The starting design is a nanobody that sits against a mostly helical face of its target, H/ACA ribonucleoprotein complex subunit 2, touching it with all three CDR loops and some framework residues. The structures and binding effects described here are all computed, and none has been measured.

The target sequence is: MSDTEGVQQETQLYVSPIANPIAPAKLEKKILKLTKKQVKTKNIKRGVKEVVKAIRKGATGVCIMAADISPPDVLSHIPVICESKDIPYAFVKSRMELGTAAETKKPTSVVLLTAPENAKTLKKYNSIHEKVKSINPYF

The nanobody starts as: EVQLVESGGGLVQPGRSLTLSCAASGSISSFAVMGWYRQAPGKQRELVAAIFEDYIYYADSVKGRFTISRDNAKNSIYLQMNSLRPEDTALYYCARLDLDDDIKLYWGQGTQVTVSS

In silico complex, binder last:
């Protein structure tokens, strides 16, 4: 706001047309925080290949994708797969932030958060699971 | 190593019907999301309908008017488009996302559908 008011498009991250629903800012922060915790408990699948393989084998959870992926073509099919398997999903704004939260060395387009065994983390996971479900128009 | 060929597009009047076909050839995966996208001039490409296993998806704008189906023996999918409207005018693409070992997305070249009086 203090600089370059006329460059809002230049500071805006690319948002894929498939990015629905985009998590509101407060939920996004909670999602990224939970993601970091679930790396430590090993309740996370990272990347399209690992996520799809887990879902094929019957994994459940909460699927989080990055809204700024270009081209979005592969990611555009992940919602169809998630809907088929009753997995709530939502988008966060940045693949860089998702990658940082998932503790990867690369931008990350998709993660699957699975239910953790730790009771404290499970409580946060369940809260986020319900909130993602509530904002998703399919669910 | 997968080729997708669309057919069935054309110029039709509002309210009429068309059936699009998409035949796949090459190294066909048994585990895939198949679907139809469309791109109107000046618009971004949108997913219209898809099949994954027994699950079928439709965009809200086409529900009740369009029907996707498949024939596994012919490695083909179809889009029956009824009650066509001018806003359905677009280049329609068949897409196949193979989900086996490597995740690979294939596109056809598209078939034009024009709905005009």

Numbering is sequential along each chain and follows no antibody scheme. CDR2 covers the target's Val80 and Ile81 and the polar residues just beyond. CDR3 spans the helical stretches bearing Val52 and His77, while CDR1 reaches Arg56, His77 and Ile81.

What happens on changing the binder's glutamate 53 to phenylalanine and aspartate 101 to arginine? Glu53 forms a salt bridge with target Lys85, and Asp101 has a backbone hydrogen bond to target Lys49. The variant is a far poorer predicted binder. It cannot be placed reliably, so the lost charge pair and a new positive charge near Lys49 are only possible causes.

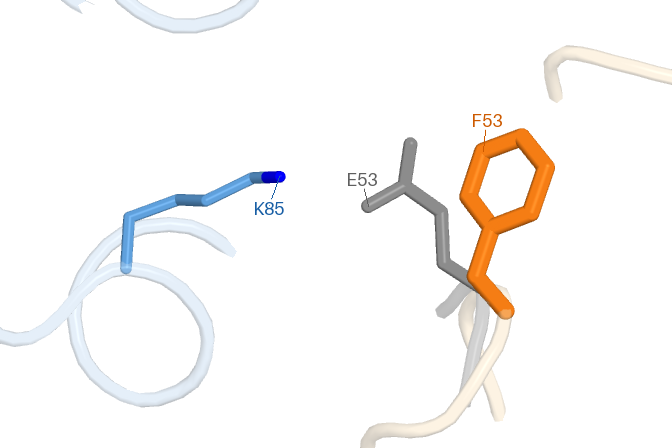
Glutamate 53 to phenylalanine is overlaid on the earlier pose near target Lys85, with the old side chain gray, the new one orange and the target blue. Only one of the repeated predictions is pictured each time, with dashes for its possible hydrogen bonds; only those that persist from model to model count as bonds in the text.

How does CDR2 take alanine 50 to valine with tyrosine 55 to leucine? Both original residues touch target Val80, and Tyr55 also meets Ser84 and Tyr138 and hydrogen-bonds to Glu83. The pair is predicted to weaken binding greatly. No dependable complex emerges, though leucine cannot supply tyrosine's hydroxyl and valine may crowd Val80.

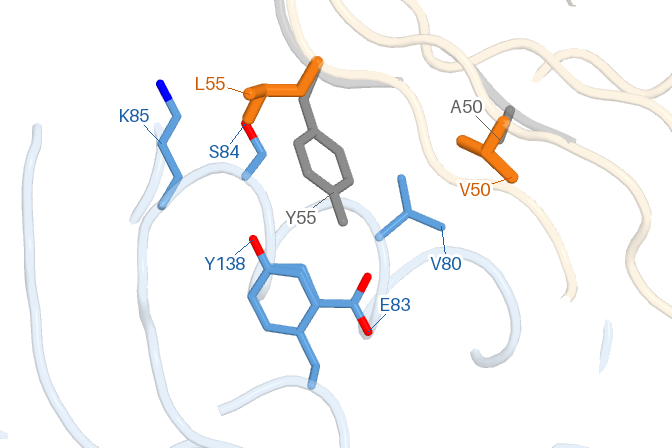
Tyrosine 55 to leucine and alanine 50 to valine are overlaid on the earlier pose near target Val80, Glu83 and Tyr138.

What about glutamate 53 to tryptophan and tyrosine 55 to glutamate, replacing the partners of target Lys85 and Glu83? This is a much poorer predicted binder. Its placement is uncertain, but Glu55 could plausibly repel Glu83.

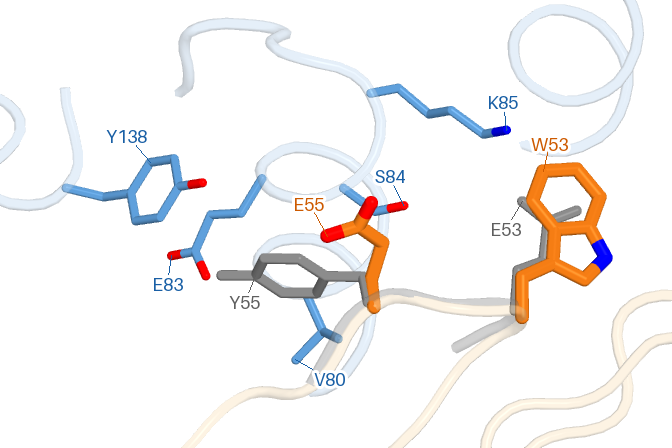
Tyrosine 55 to glutamate and glutamate 53 to tryptophan are overlaid on the earlier pose near target Glu83 and Lys85.

What follows from tyrosine 55 to asparagine, beside target Val80 and Glu83, plus isoleucine 103 to leucine, where CDR3 touches Val48 and Lys49? Together they are predicted to weaken binding. Leu103 keeps its partners and adds target Val52. Asn55 touches Ser84 and hydrogen-bonds to Tyr138 but leaves Val80 and Glu83, and binder Ala50 also loses Val80. Uncovering that hydrophobic residue is a likely cost.

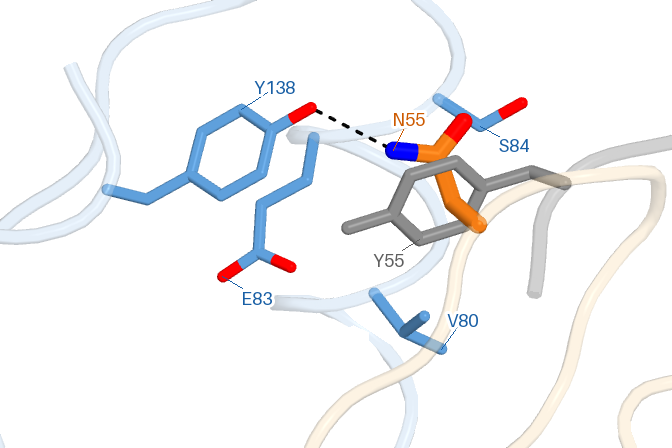
Tyrosine 55 to asparagine is shown with target Val80, Glu83, Ser84 and Tyr138.

And if tyrosine 55 to asparagine comes instead with phenylalanine 52 to isoleucine, replacing a CDR2 ring that rests on target Ile81 and Ser84? Predicted binding weakens sharply, and no convincing arrangement appears. Losing both rings may leave CDR2 too little surface against the helix.

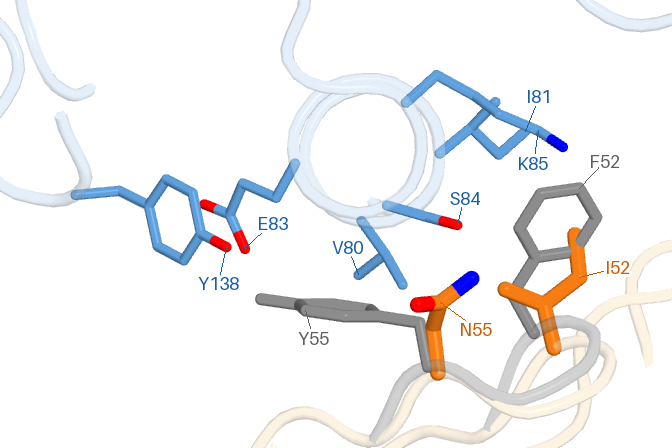
Tyrosine 55 to asparagine and phenylalanine 52 to isoleucine are overlaid on the earlier pose near target Val80, Ile81 and Ser84.

What comes of isoleucine 56 to threonine and leucine 97 to tryptophan? Ile56 in CDR2 has no steady partner, while Leu97 in CDR3 lies against target Val74 and His77. This variant is a better predicted binder and becomes the working design. Trp97 keeps both contacts and reaches Asp73, while binder Tyr37 lets go of His77 and Leu105 of Asp73. Thr56 has no steady partner either, so the broad indole ring is the likelier contributor, though neither substitution is tested alone.

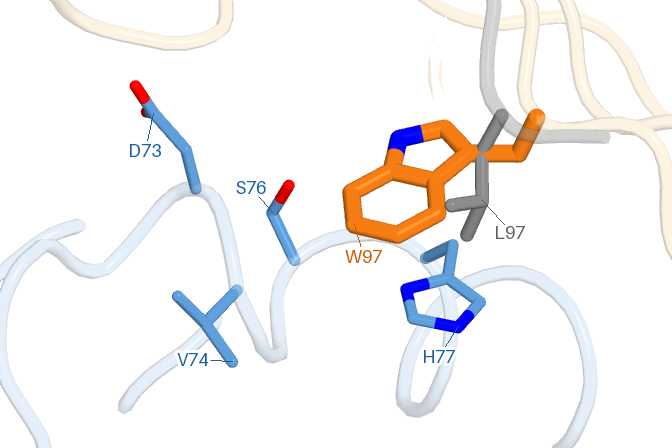
Leucine 97 to tryptophan is shown with target Asp73, Val74 and His77.

How do alanine 32 to serine, tyrosine 57 to lysine and aspartate 102 to glutamate fare together? Ala32 in CDR1 makes no lasting contact, Tyr57 in CDR2 touches target Val80, and Asp102 in CDR3 pairs with target Lys49. They are predicted to strengthen binding, and all three are kept. Lys57 forms a salt bridge with Glu83 and binder Val33 picks up Val80, while neither Ser32 nor Glu102 steadily engages the target. The new charge pair may outweigh the lost one.

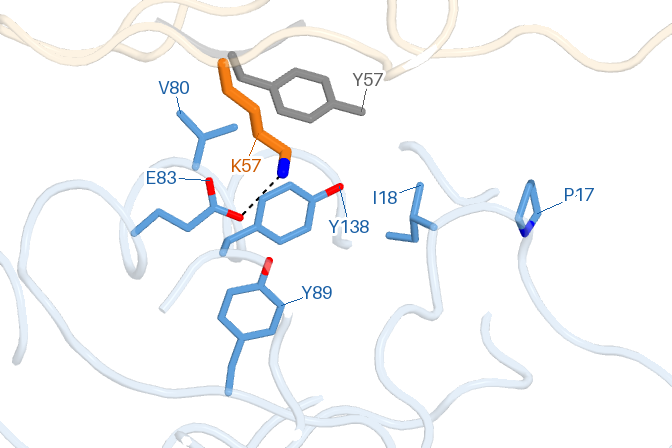
Tyrosine 57 to lysine is shown with target Val80, Glu83 and Tyr138.

What is the effect of tyrosine 55 to asparagine, lysine 57 to arginine and tryptophan 97 to leucine? The first two positions hold target Glu83, and the third rests on His77. The result is a far poorer predicted binder than the working design. Arg57 keeps the salt bridge and adds a hydrogen bond to target Tyr89, Leu97 touches Val74 and His77, and Asn55 retains only Ser84. The missing rings probably cost more than arginine offers.

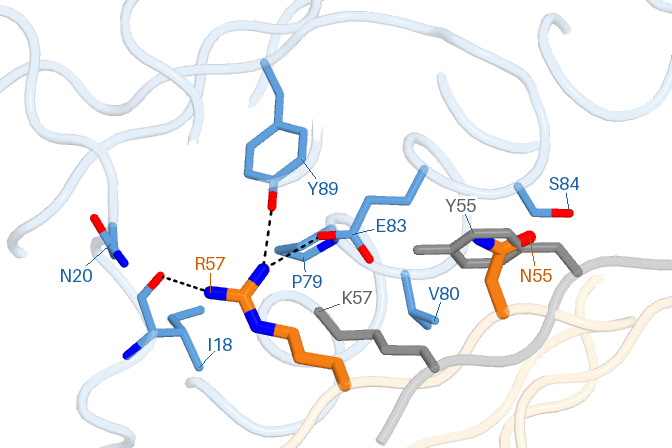
Lysine 57 to arginine and tyrosine 55 to asparagine are shown with target Glu83, Ser84 and Tyr89.

Where do phenylalanine 31 to tyrosine, phenylalanine 52 to tryptophan and leucine 99 to glutamate lead? Phe31 in CDR1 leans on target Arg56, Phe52 on Ile81, Ser84 and Lys85, and Leu99 in CDR3 on Val52, His77 and Ile81. The set is predicted to weaken binding greatly. Tyr31 only grazes Arg56, and Trp52 keeps the same partners. Glu99 takes over binder Asp100's salt bridge to Arg56 but leaves His77 and Ile81, suggesting that charge is a poor trade for hydrophobic contact here.

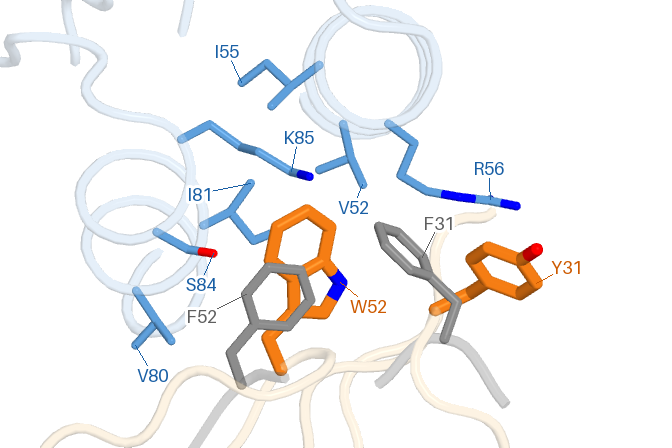
Phenylalanine 52 to tryptophan and phenylalanine 31 to tyrosine are shown with target Arg56, Ile81 and Ser84.

How about lysine 57 to phenylalanine with tryptophan 97 to leucine, changing the partners of target Glu83 and His77? This makes a much poorer predicted binder. Phe57 touches Val80 but cannot form the salt bridge, and Leu97 meets His77 with a smaller side chain. Either difference could be responsible.

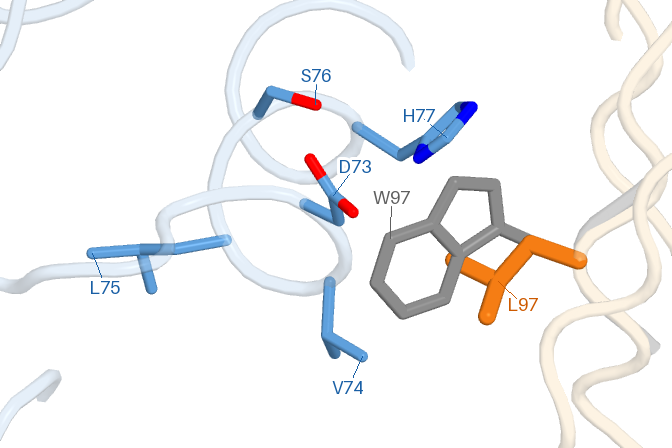
Tryptophan 97 to leucine is shown with target Asp73, Val74 and His77.

What if the substitutions are phenylalanine 31 to arginine, against target Arg56, and leucine 99 to tyrosine, against Val52, His77 and Ile81? This gives a poorer predicted binder. Tyr99 keeps Val52 and Ile81 and gains a backbone hydrogen bond to Arg56, while binder Asp100 loses its salt bridge. Arg31 brings its positive charge close to Arg56, making repulsion a likely contributor.

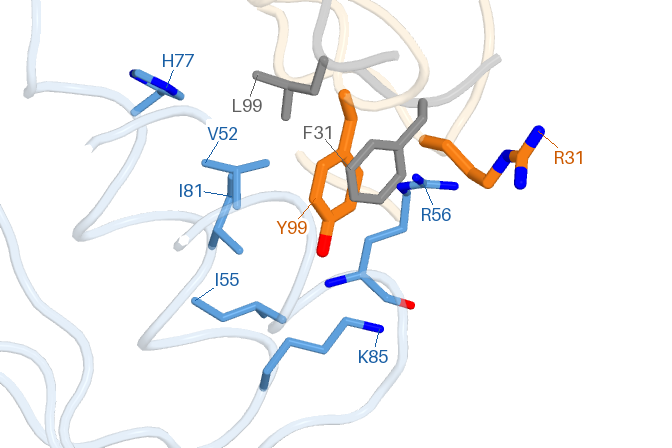
Leucine 99 to tyrosine and phenylalanine 31 to arginine are shown with target Val52, Arg56 and Ile81.

How does CDR1 respond to phenylalanine 31 to isoleucine and methionine 34 to arginine? Phe31 rests on target Arg56, and Met34 has no regular target contact. The pair is predicted to strengthen binding and joins the working design. Ile31 still touches Arg56, and Arg34 finds no steady partner. Binder Leu99 gains a backbone hydrogen bond to Arg56 and Lys57 reaches target Tyr138, while Asp100 loses its salt bridge and Tyr37 its hydrogen bond to target Ser76. These mixed changes do not clearly explain the gain.

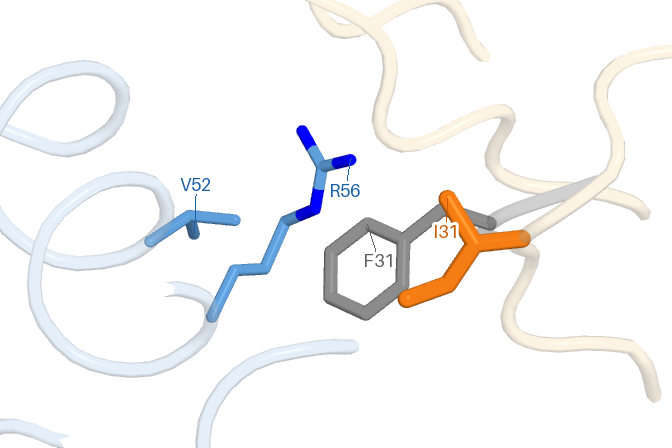
Phenylalanine 31 to isoleucine is shown with target Val52 and Arg56.

What do valine 33 to leucine and leucine 99 to asparagine do? Val33 in CDR1 touches target His77, Val80 and Ile81, while Leu99 holds Val52, Ile81 and Arg56. Binding is predicted to weaken sharply. Leu33 keeps all its partners, but Asn99 touches only Arg56, so the lost hydrophobic contact is the likelier cause.

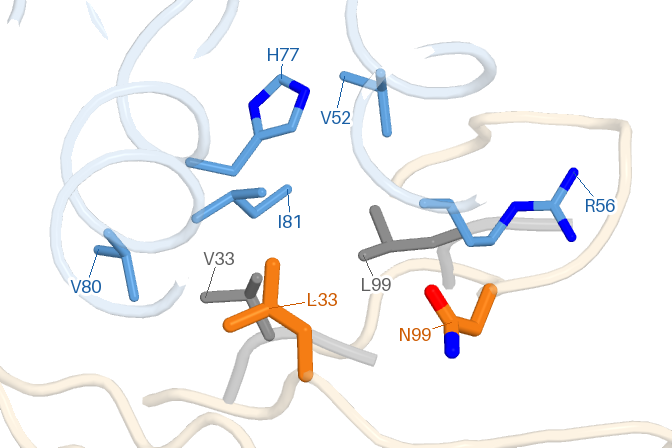
Valine 33 to leucine and leucine 99 to asparagine are shown with target Val52, Arg56, His77 and Ile81.

What results from tyrosine 55 to threonine and lysine 57 to tyrosine, where both old residues bond to target Glu83? The variant is a far poorer predicted binder. Thr55 still touches Val80, Glu83 and Ser84, and Tyr57 lies on Pro79 and Val80. Glu83 loses both its hydrogen bond and its salt bridge, suggesting that mere contact is not enough there.

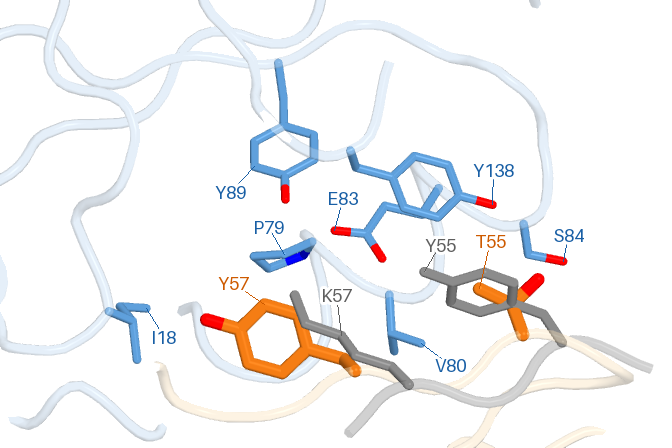
Tyrosine 55 to threonine and lysine 57 to tyrosine are shown with target Pro79, Val80, Glu83 and Ser84.

What happens with lysine 57 to aspartate and tryptophan 97 to asparagine? Lys57 pairs with target Glu83, and Trp97 now hydrogen-bonds to His77 as well as resting on it. These substitutions are predicted to weaken binding greatly. The complex cannot be modelled reliably, but Asp57 may repel Glu83, and asparagine offers His77 much less surface.

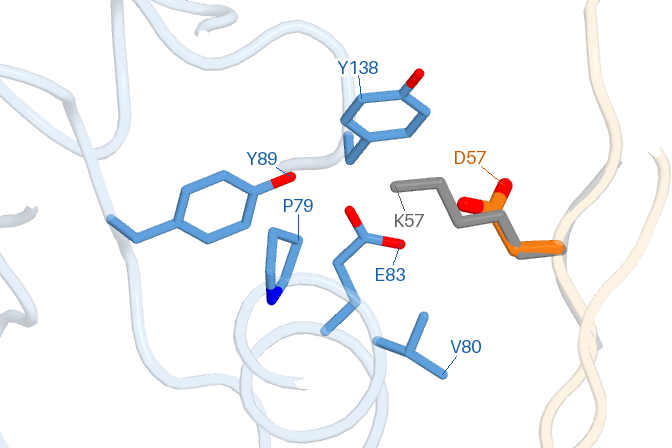
Lysine 57 to aspartate is overlaid on the earlier pose near target Val80, Glu83 and Tyr138.

The best design overall carries Ile31, Ser32, Arg34, Thr56, Lys57, Trp97 and Glu102. It is a far better predicted binder than the starting nanobody, with a confidently modelled interface.

Its sequence is: EVQLVESGGGLVQPGRSLTLSCAASGSISSISVRGWYRQAPGKQRELVAAIFEDYTKYADSVKGRFTISRDNAKNSIYLQMNSLRPEDTALYYCARWDLDDEIKLYWGQGTQVTVSS

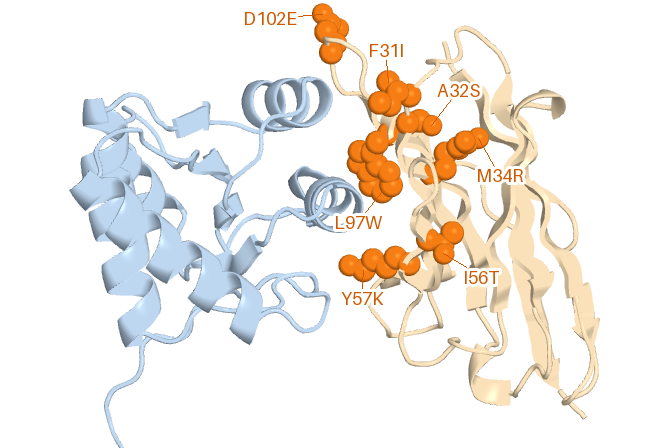
The final complex is shown with the target pale blue, the binder pale orange and the side chains that differ from the start as orange spheres.

Because substitutions always come in groups, the preferences of single positions are inferences. The predictions favor hydrophobic cover over target Val52, His77, Val80 and Ile81, supplied by binder Val33, Ala50, Phe52, Tyr55, Trp97 and Leu99. Around that patch they favor matched polar partners: Tyr55 and Lys57 for target Glu83, and Glu53 for target Lys85. A nonpolar residue such as isoleucine suits binder position 31, beside target Arg56. On the binder, they argue against replacing Tyr55, shrinking Trp97, making position 99 polar, or putting like charges next to the target's Glu83 or Arg56.